Substitutions in a minibinder against a grass pectinesterase inhibitor domain

The target was a pectinesterase inhibitor domain-containing protein from Poaceae.

Target sequence: MKLLQALCPLVFLLACSTSNASVLQDACKSFAAKHPETGYYAYCIKFFQADKGSGSADKRGLAAIAVKITGAAAKSTAQHIAALRASEKDTKRLAGLKDCSEVYSQAVDQTGVAAKGIASATPRGRADAVTALSAVEDAPGTCEQGFQDLGVPSPLASEDAEFRKEASIALSVTEAL

Starting binder sequence: DDDDDLDAAIESLRKELAFLMEALAFLERIADDDDDDDDDDEDEDIRSILYRIPLKIDIIRLRIERLEEIKKQ

Computed backbone of the complex, before any changes:
């Protein structure tokens, strides 16, 4: 038993060091593996840089951090939509922006549900969080569909694309719990 | 023209709404009849669908309402 641990020379220390890759690195590798496009690992690492605690978090802490970052992004997007609504004069674009306000309000609420589920540290809480985050990931596509249905260009295409990736990270990390 | 486009969009959304409401009722009936299955093997996919369909329904209803408001102008 103890001999395997005692037989960890410099070569084993290097292997042990690689096997001690952070929870963050492992989570972002798993996320990138589900998205074969290049740059998804680097994007995931950069996403977590928004919170200083990411580098030392365990899996549950990392999931909570991802949900916090995603929730803040939903709120920021909702504020941007409110600013666009205040000055929009085209009736169809305004209707689309009002749809997106409701969509991102739901997303904010659902990130709150997810955070509570993660914090519960139970299999049911994890399942609830995954379900809520799946709804959060749906939000940007639902917003974009509203502009497409009205036949007008989306003023939120870039923000919706970014939010989808952020929600996907939060979902991926939470699914791994 | 624009009114024809709005009518087509509203009709398409009403069909989607009807489909989602029927799917929700069907899945809720199945979940109620199979409570034993939840004890043996909880199906996260079915639970996720039952949760997400009402959220989509809420958005589609609001979208229909907003398109109808545009028509009244």
């Amino acid at each position: 038993m103890k001999l395997l641990q005692a037989l960890c020379p410099l070569v084993f220390l290097l292997a042990c060091s690689t096997s001690n890759a952070s929870v963050l690195q492992d989570a972002c590798k798993s996320f990138a593996a589900k998205h074969p496009e290049t740059g998804y690992y680097a994007y995931c690492i950069k996403f977590f840089q928004a919170d200083k605690g990411s580098g030392s978090a365990d899996k549950r802490g990392l999931a909570a951090i991802a949900v916090k970052i995603t929730g803040a992004a939903a709120k920021s997007t909702a504020q941007h939509i409110a600013a666009l609504r205040a000055s929009e004069k085209d009736t169809k674009r305004l209707a689309g922006l009002k749809d997106c306000s409701e969509v991102y309000s739901q997303a904010v609420d659902q990130t709150g549900v997810a955070a509570k589920g993660i914090a519960s540290a139970t299999p049911r809480g994890r399942a609830d969080a995954v379900t809520a985050l799946s709804a959060v990931e749906d939000a940007p596509g639902t917003c974009e569909q509203g502009f497409q249905d009205l036949g007008v260009p989306s003023p939120l295409a870039s923000e919706d694309a970014e939010f989808r990736k952020e929600a996907s990270i939060a979902l991926s990390v939470t699914e791994a719990l | 023209d624009d009114d024809d486009d709005l009518d087509a969009a509203i009709e398409s959304l009403r069909k989607e709404l009807a489909f989602l409401m029927e799917a929700l009722a069907f899945l809720e009936r199945i979940a109620d009849d199979d409570d034993d299955d939840d004890d043996d093997d909880e199906d996260e996919d079915i639970r996720s669908i039952l949760y997400r369909i009402p959220l989509k329904i809420d958005i589609i209803r609001l979208r229909i309402e907003r398109l109808e408001e545009i028509k009244k102008q």

All structures and effects on binding described here were predicted by computation, and none was measured.

1. The first candidate carried Y51V, in the binder's second helix. Tyr51 had hydrogen-bonded to the target's Gln110 and rested against both that residue and Thr131. The substitution was predicted to boost affinity for the target. Val51 kept only the contact with Thr131, so the tyrosine's hydrogen bond appeared dispensable. A compact hydrophobic side chain may have fitted this surface more easily than a large ring, although the contacts alone did not explain the gain. The candidate became the working design.

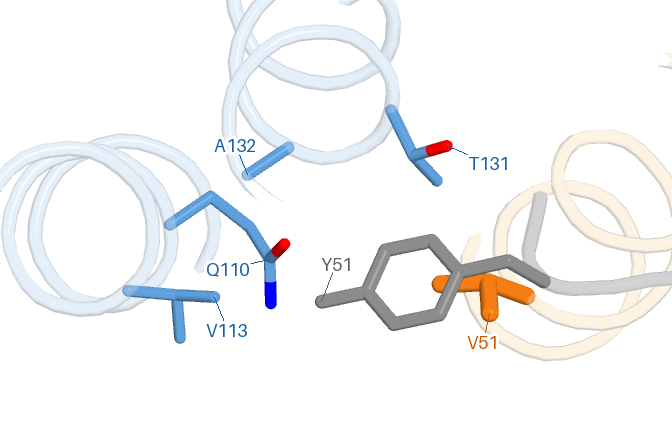
Y51V is shown with the target's Gln110, Val113, Thr131 and Ala132, with the old side chain in gray, the new one in orange and target residues in blue. In every panel, a dashed line is a polar contact in that particular model; a bond that most other predictions lack is treated as absent in the text.

2. R63Q changed another residue of the second helix. Arg63 had formed salt bridges with the target's Asp99 and Asp149, lain against Asp99 and Gly146, and hydrogen-bonded to the backbone of Thr142. After R63Q, the predicted affinity was much lower. Gln63 touched only Asp99. Being shorter and neutral, glutamine probably left this acidic patch without a positive partner at its center, and nothing else in the candidate made up for that. Arg63 was retained.

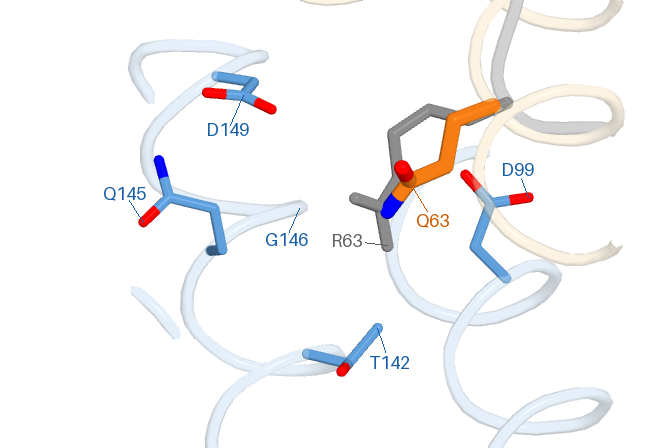
R63Q is shown with the target's Asp99, Thr142, Gly146 and Asp149.

3. R63L put a hydrophobic residue in place of the same arginine, which spanned the target's Asp99, Thr142, Gly146 and Asp149. This binder was expected to bind far less avidly than the working design. It could not be placed on the target with confidence, so no new contacts could be read. Leucine offers neither charge nor side-chain hydrogen bonds, which likely made it a poor neighbor for the aspartates. The candidate was set aside.

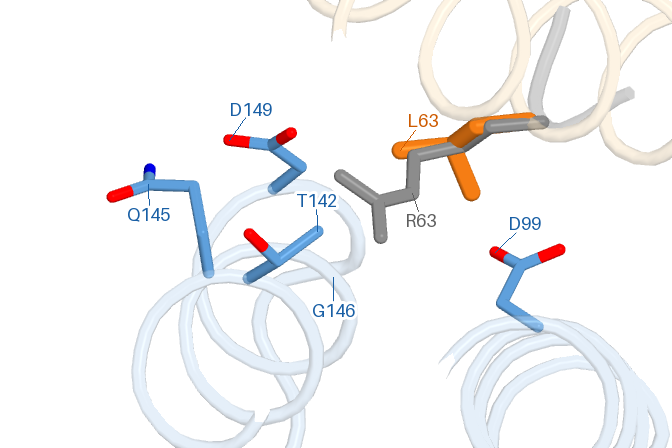
R63L, laid onto the earlier design's pose, is shown with the target's Asp99, Thr142, Gly146 and Asp149.

4. L13E altered the binder's first helix, where Leu13 had only grazed the target's Asp149. The substitution severely compromised predicted affinity. No reliable binding arrangement emerged, and the loss of so faint a contact could hardly account for that. The new carboxylate may have repelled Asp149, or the leucine may have been needed to hold the binder's helices together. Leu13 stayed.

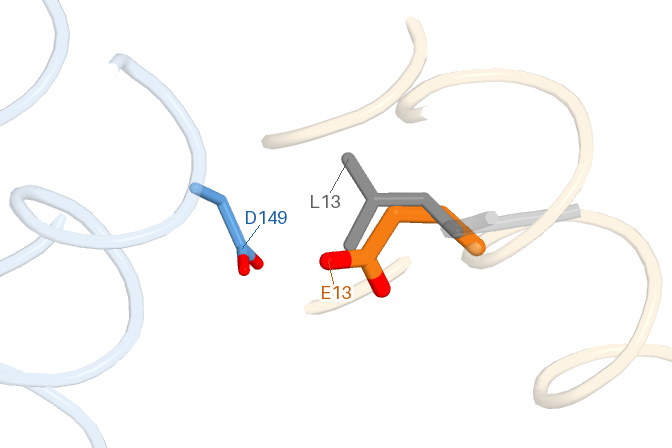
L13E is shown with the target's Asp149.

5. The next candidate carried E44Q, near the start of the second helix, where Glu44 had rested against the target's Ala127. After E44Q, the computed affinity was higher. Gln44 kept that contact and added hydrogen bonds to the backbone of Ala127 and to Thr131. Farther along, the binder's Lys56 came into contact with the target's Thr142. An amide can donate hydrogen bonds where a charged carboxylate can only accept them, which probably let it pair with the backbone carbonyl. E44Q joined Y51V in the working design.

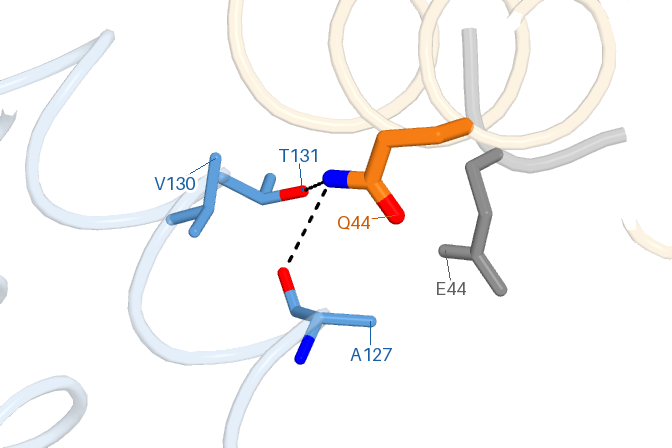
E44Q is shown with the target's Ala127, Val130 and Thr131.

6. S48R, L55V, R63I and R66N were made together in the second helix. Ser48 had lightly brushed the target's Thr131 and Ser134, while Leu55 had lain against Gln106 and Gln110, with a backbone hydrogen bond to Gln106. Arg63 had contacted Gly146 and the Thr142 backbone, Arg66 had leaned on Lys98, and both arginines had formed salt bridges with Asp99. The candidate was expected to bind much less avidly than the working design. Its position on the target was uncertain. Stripping Asp99 of its arginine partners was a plausible cause, but the blame could not be divided among the substitutions. None was kept.

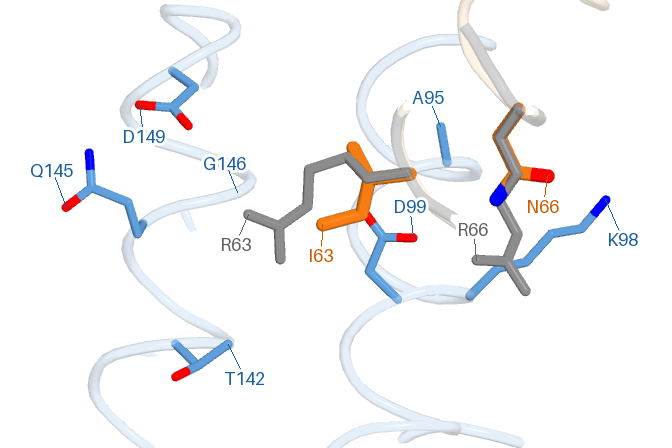
R63I and R66N, laid onto the earlier design's pose, are shown with the target's Lys98, Asp99, Thr142, Gly146 and Asp149.

7. L55F enlarged the binder residue that sat against the target's Gln106 and Gln110 and made the backbone hydrogen bond to Gln106. The substitution was predicted to weaken binding. Phe55 still touched both glutamines and also reached Ala135, but the hydrogen bond disappeared. The binder's Lys56 lost the target's Thr142, and its Ile59 lost Gln106. The ring may have propped the helix slightly out of position, gaining a contact at its neighbors' expense. Leu55 was retained.

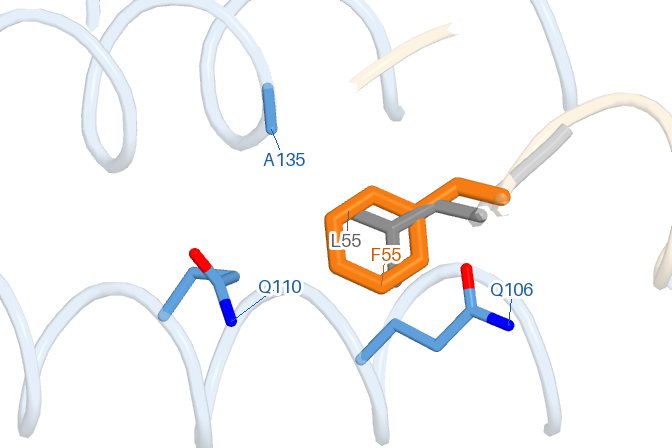
L55F is shown with the target's Gln106, Gln110 and Ala135.

8. This candidate combined D5S and L6I in the first helix with R52K and L55F in the second. Asp5 had made no lasting contact, and Leu6 had only skimmed the target's Lys92 and Leu150. Arg52 had lain against Ser134 and Ala135 and formed a salt bridge with Asp138, and Leu55 had sat on Gln106 and Gln110. After these substitutions, the predicted affinity was lower. Ser5 stayed clear of the target, and Ile6 grazed only Lys92. Lys52 kept the Asp138 salt bridge and the Ala135 contact and hydrogen-bonded to Ser134, while the binder's Ile70 gained the target's Lys92. Phe55 behaved as before, with the same losses at the binder's Lys56 and Ile59. L55F alone could therefore have explained the decline, leaving the other effects unresolved. The working design was unchanged.

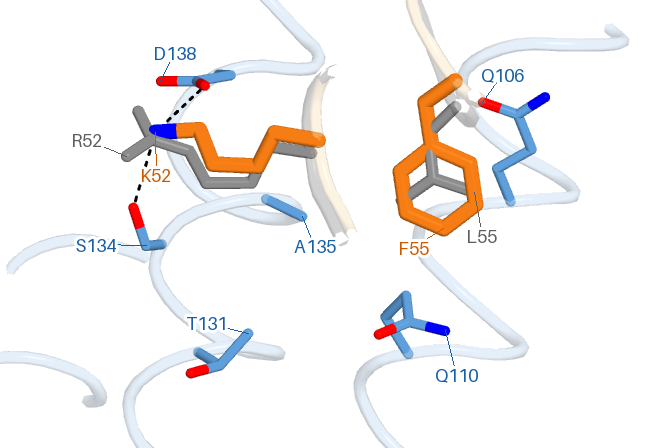
R52K and L55F are shown with the target's Gln106, Gln110, Ser134, Ala135 and Asp138.

9. R63Q was tried again, now in the design containing Gln44. Here Arg63 had a salt bridge with the target's Asp99, a contact with Gly146 and a hydrogen bond to the Thr142 backbone. The candidate was expected to bind far less avidly than the working design. Gln63 again touched only Asp99. The binder's Lys56 and Ile59 both lost the target's Thr142, although its Ile70 picked up Lys92. With nothing replacing the arginine's reach and charge, this part of the interface seemed to loosen. The substitution was not adopted.

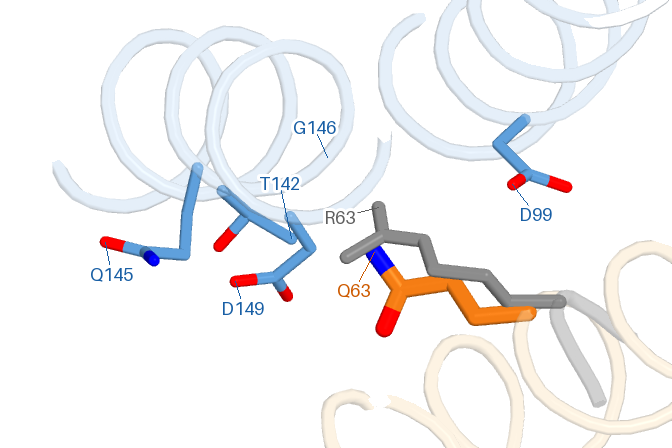
R63Q is shown with the target's Asp99, Thr142, Gln145 and Gly146.

10. L55I exchanged the binder's leucine, which lay against the target's Gln106 and Gln110, for its isomer. The substitution sharply reduced modelled affinity. Ile55 touched only Gln110, losing both the packing and the backbone hydrogen bond with Gln106, and the binder's Lys56 parted from the target's Thr142. Isoleucine branches closer to the backbone than leucine does, so the result suggested that shape mattered here beyond size and hydrophobicity. Leu55 stayed.

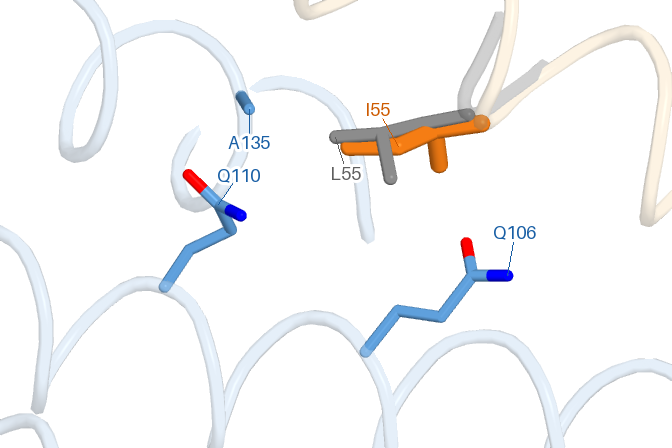
L55I is shown with the target's Gln106, Gln110 and Ala135.

11. D2E lengthened an acidic side chain at the binder's N-terminus, where Asp2 had only marginal contact with the target's Lys92. After D2E, the predicted affinity was about the same. Glu2 had no persistent partner on the target. The charge was conserved and the position was peripheral, so there was probably little to gain or lose. The working design kept Asp2.

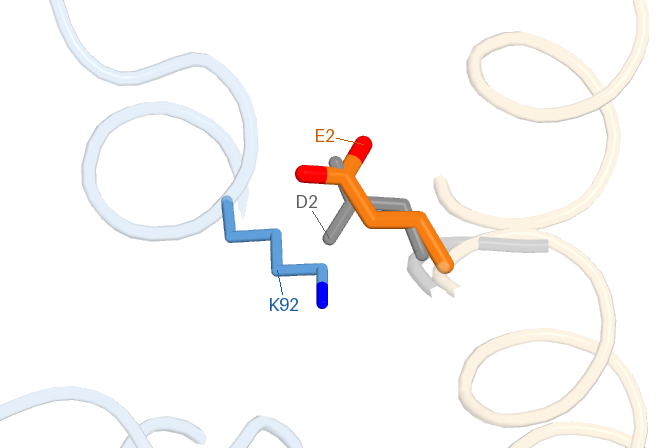
D2E is shown with the target's Lys92.

12. A9V, S12M and E16R in the first helix were combined with R63Q in the second. Ala9 had just brushed the target's Asp149, and neither Ser12 nor Glu16 had engaged the target consistently. Arg63 had held Asp99, Gly146 and the Thr142 backbone. This binder was expected to bind more avidly than the working design. Val9 and Met12 both settled against Asp149, and Arg16 formed a salt bridge with it, while Gln63 again touched only Asp99. The binder's Lys56 and Ile59 lost the target's Thr142, but Lys56 gained a salt bridge with Asp138. Since R63Q alone had twice been very costly, the first-helix substitutions apparently more than compensated, perhaps by gripping Asp149 and bringing positive charge to the acidic patch from another direction. Their separate contributions were unknown, as was whether Gln63 helped or was merely tolerated. All four entered the working design.

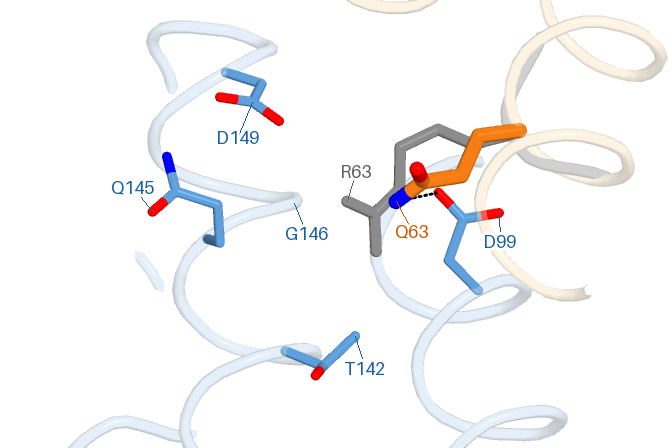
R63Q is shown with the target's Asp99, Thr142, Gly146 and Asp149.

13. The next candidate carried L13V, S48Y, L55K and I59L. Leu13 had been at the fringe of the target's Asp149, and Ser48 had rested on Thr131. Leu55 had contacted Gln106 and Gln110, and Ile59 had lain across Glu102, Val103 and Gln106. Together the substitutions were predicted to compromise affinity severely. No dependable bound structure was obtained. Putting a charge at position 55 while reshaping position 59 may have disrupted the middle of the interface, but the changes at 13 and 48 could also have contributed. The set was discarded.

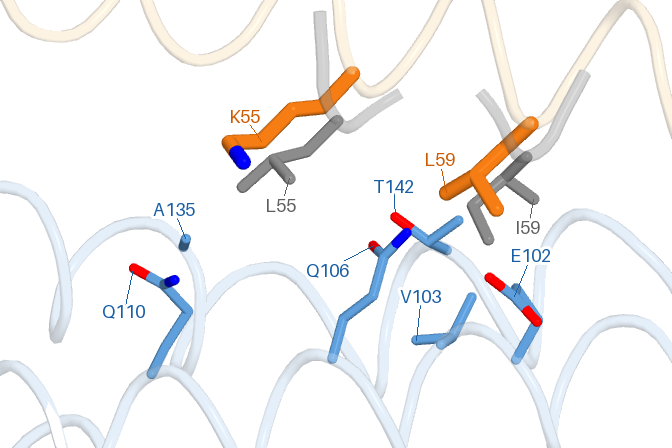
I59L and L55K are shown with the target's Glu102, Val103, Gln106 and Gln110.

14. R47A removed a long, charged side chain from the second helix. In the working design, Arg47 made only glancing contact with the target's Thr131. After R47A, the computed affinity was essentially unchanged. Ala47 grazed the same residue. Arg47 had formed a salt bridge with the target's Asp128 in the starting design, but that was already gone, which probably explained why truncation mattered so little. The substitution was not carried forward.

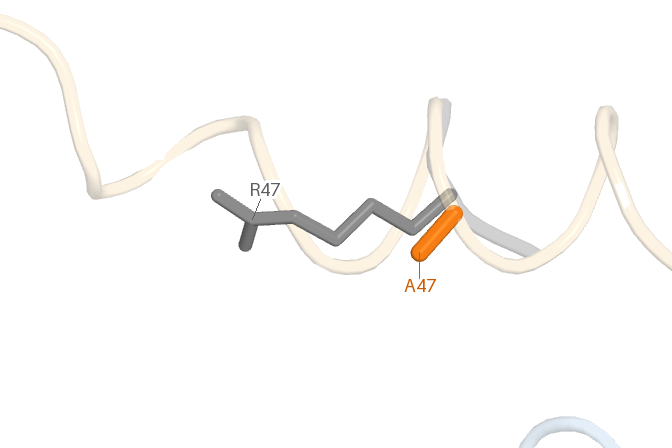
R47A is shown, with no target residue close enough to be drawn.

15. L55F was revisited in the design with the altered first helix, where Leu55 still lay against the target's Gln106 and Gln110. The candidate was expected to bind much less avidly than the working design. Phe55 again added Ala135 and gave up the backbone hydrogen bond to Gln106, while the binder's Gln44 gained the target's Val130. The ring again seemed a poorer fit despite its extra contact, though the contacts did not reveal why the penalty was larger this time. Leu55 was retained.

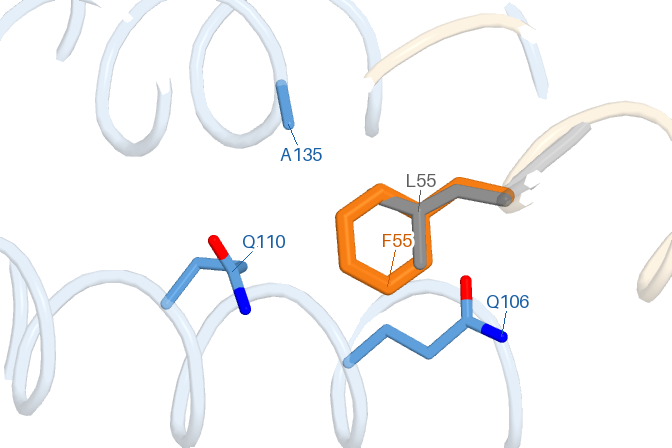
L55F is shown with the target's Gln106, Gln110 and Ala135.

16. L55E introduced a negative charge in place of the leucine that met the target's Gln106 and Gln110. The substitution greatly reduced predicted affinity. The binder could not be confidently positioned on the target. A carboxylate is costly to remove from water, and it probably could not reproduce the leucine's close nonpolar fit against the glutamines. The working design stood.

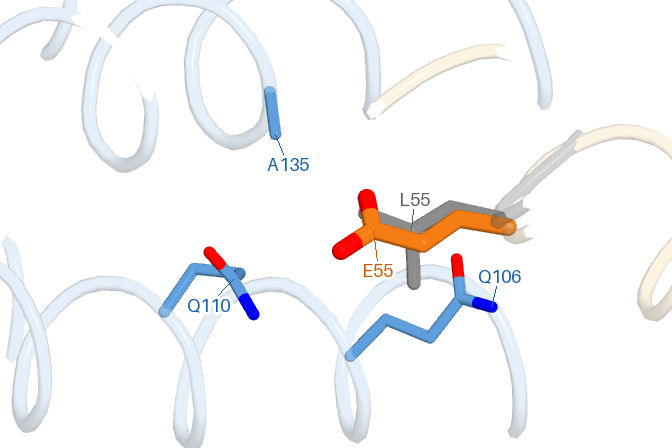
L55E, laid onto the earlier design's pose, is shown with the target's Gln106, Gln110 and Ala135.

The best design overall was candidate 12, which carried A9V, S12M, E16R, E44Q, Y51V and R63Q. It was predicted to bind far better than the starting design, and its interface was modelled with confidence.

Final binder sequence: DDDDDLDAVIEMLRKRLAFLMEALAFLERIADDDDDDDDDDEDQDIRSILVRIPLKIDIIRLQIERLEEIKKQ

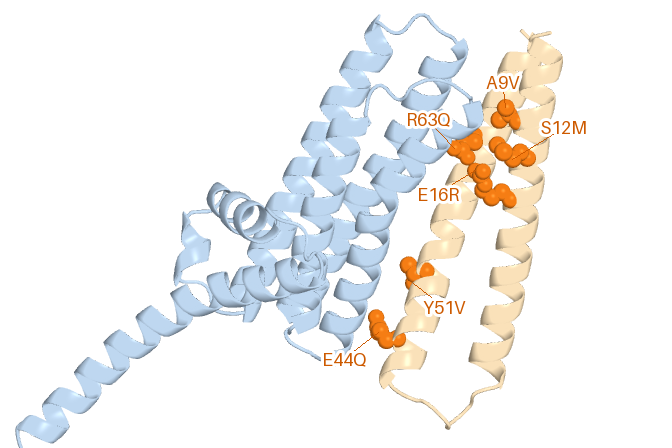
The final complex is shown with the target in pale blue, the binder in pale orange and the side chains that differ from the start as orange spheres.

The predictions favored a binder whose second helix lay along the target's helical face, with closely fitting hydrophobic residues in the middle. Position 55 needed leucine against the target's Gln106 and Gln110, since phenylalanine, isoleucine and glutamate each did worse there. At one end, the predictions preferred a small valine at 51 and a neutral, hydrogen-bonding glutamine at 44, near the target's Thr131 and Ala127. The binder's Ile59, Leu62, Leu67 and Ile70 extended the packing toward the target's Glu102, Val103, Leu150 and Thr91, though none was tested alone.

The predictions also favored positive partners for the target's aspartates: the binder's Arg52 and Lys56 at Asp138, Arg66 at Asp99, and Arg16 at Asp149, with Val9 and Met12 alongside. Giving up arginine at 63 was tolerated only together with those first-helix substitutions. The changes to avoid were removing that arginine without compensation, placing an acid at binder position 13 near the target's Asp149, and altering the shape or charge of Leu55. The substitutions tried at the peripheral binder positions 2 and 47 made little predicted difference.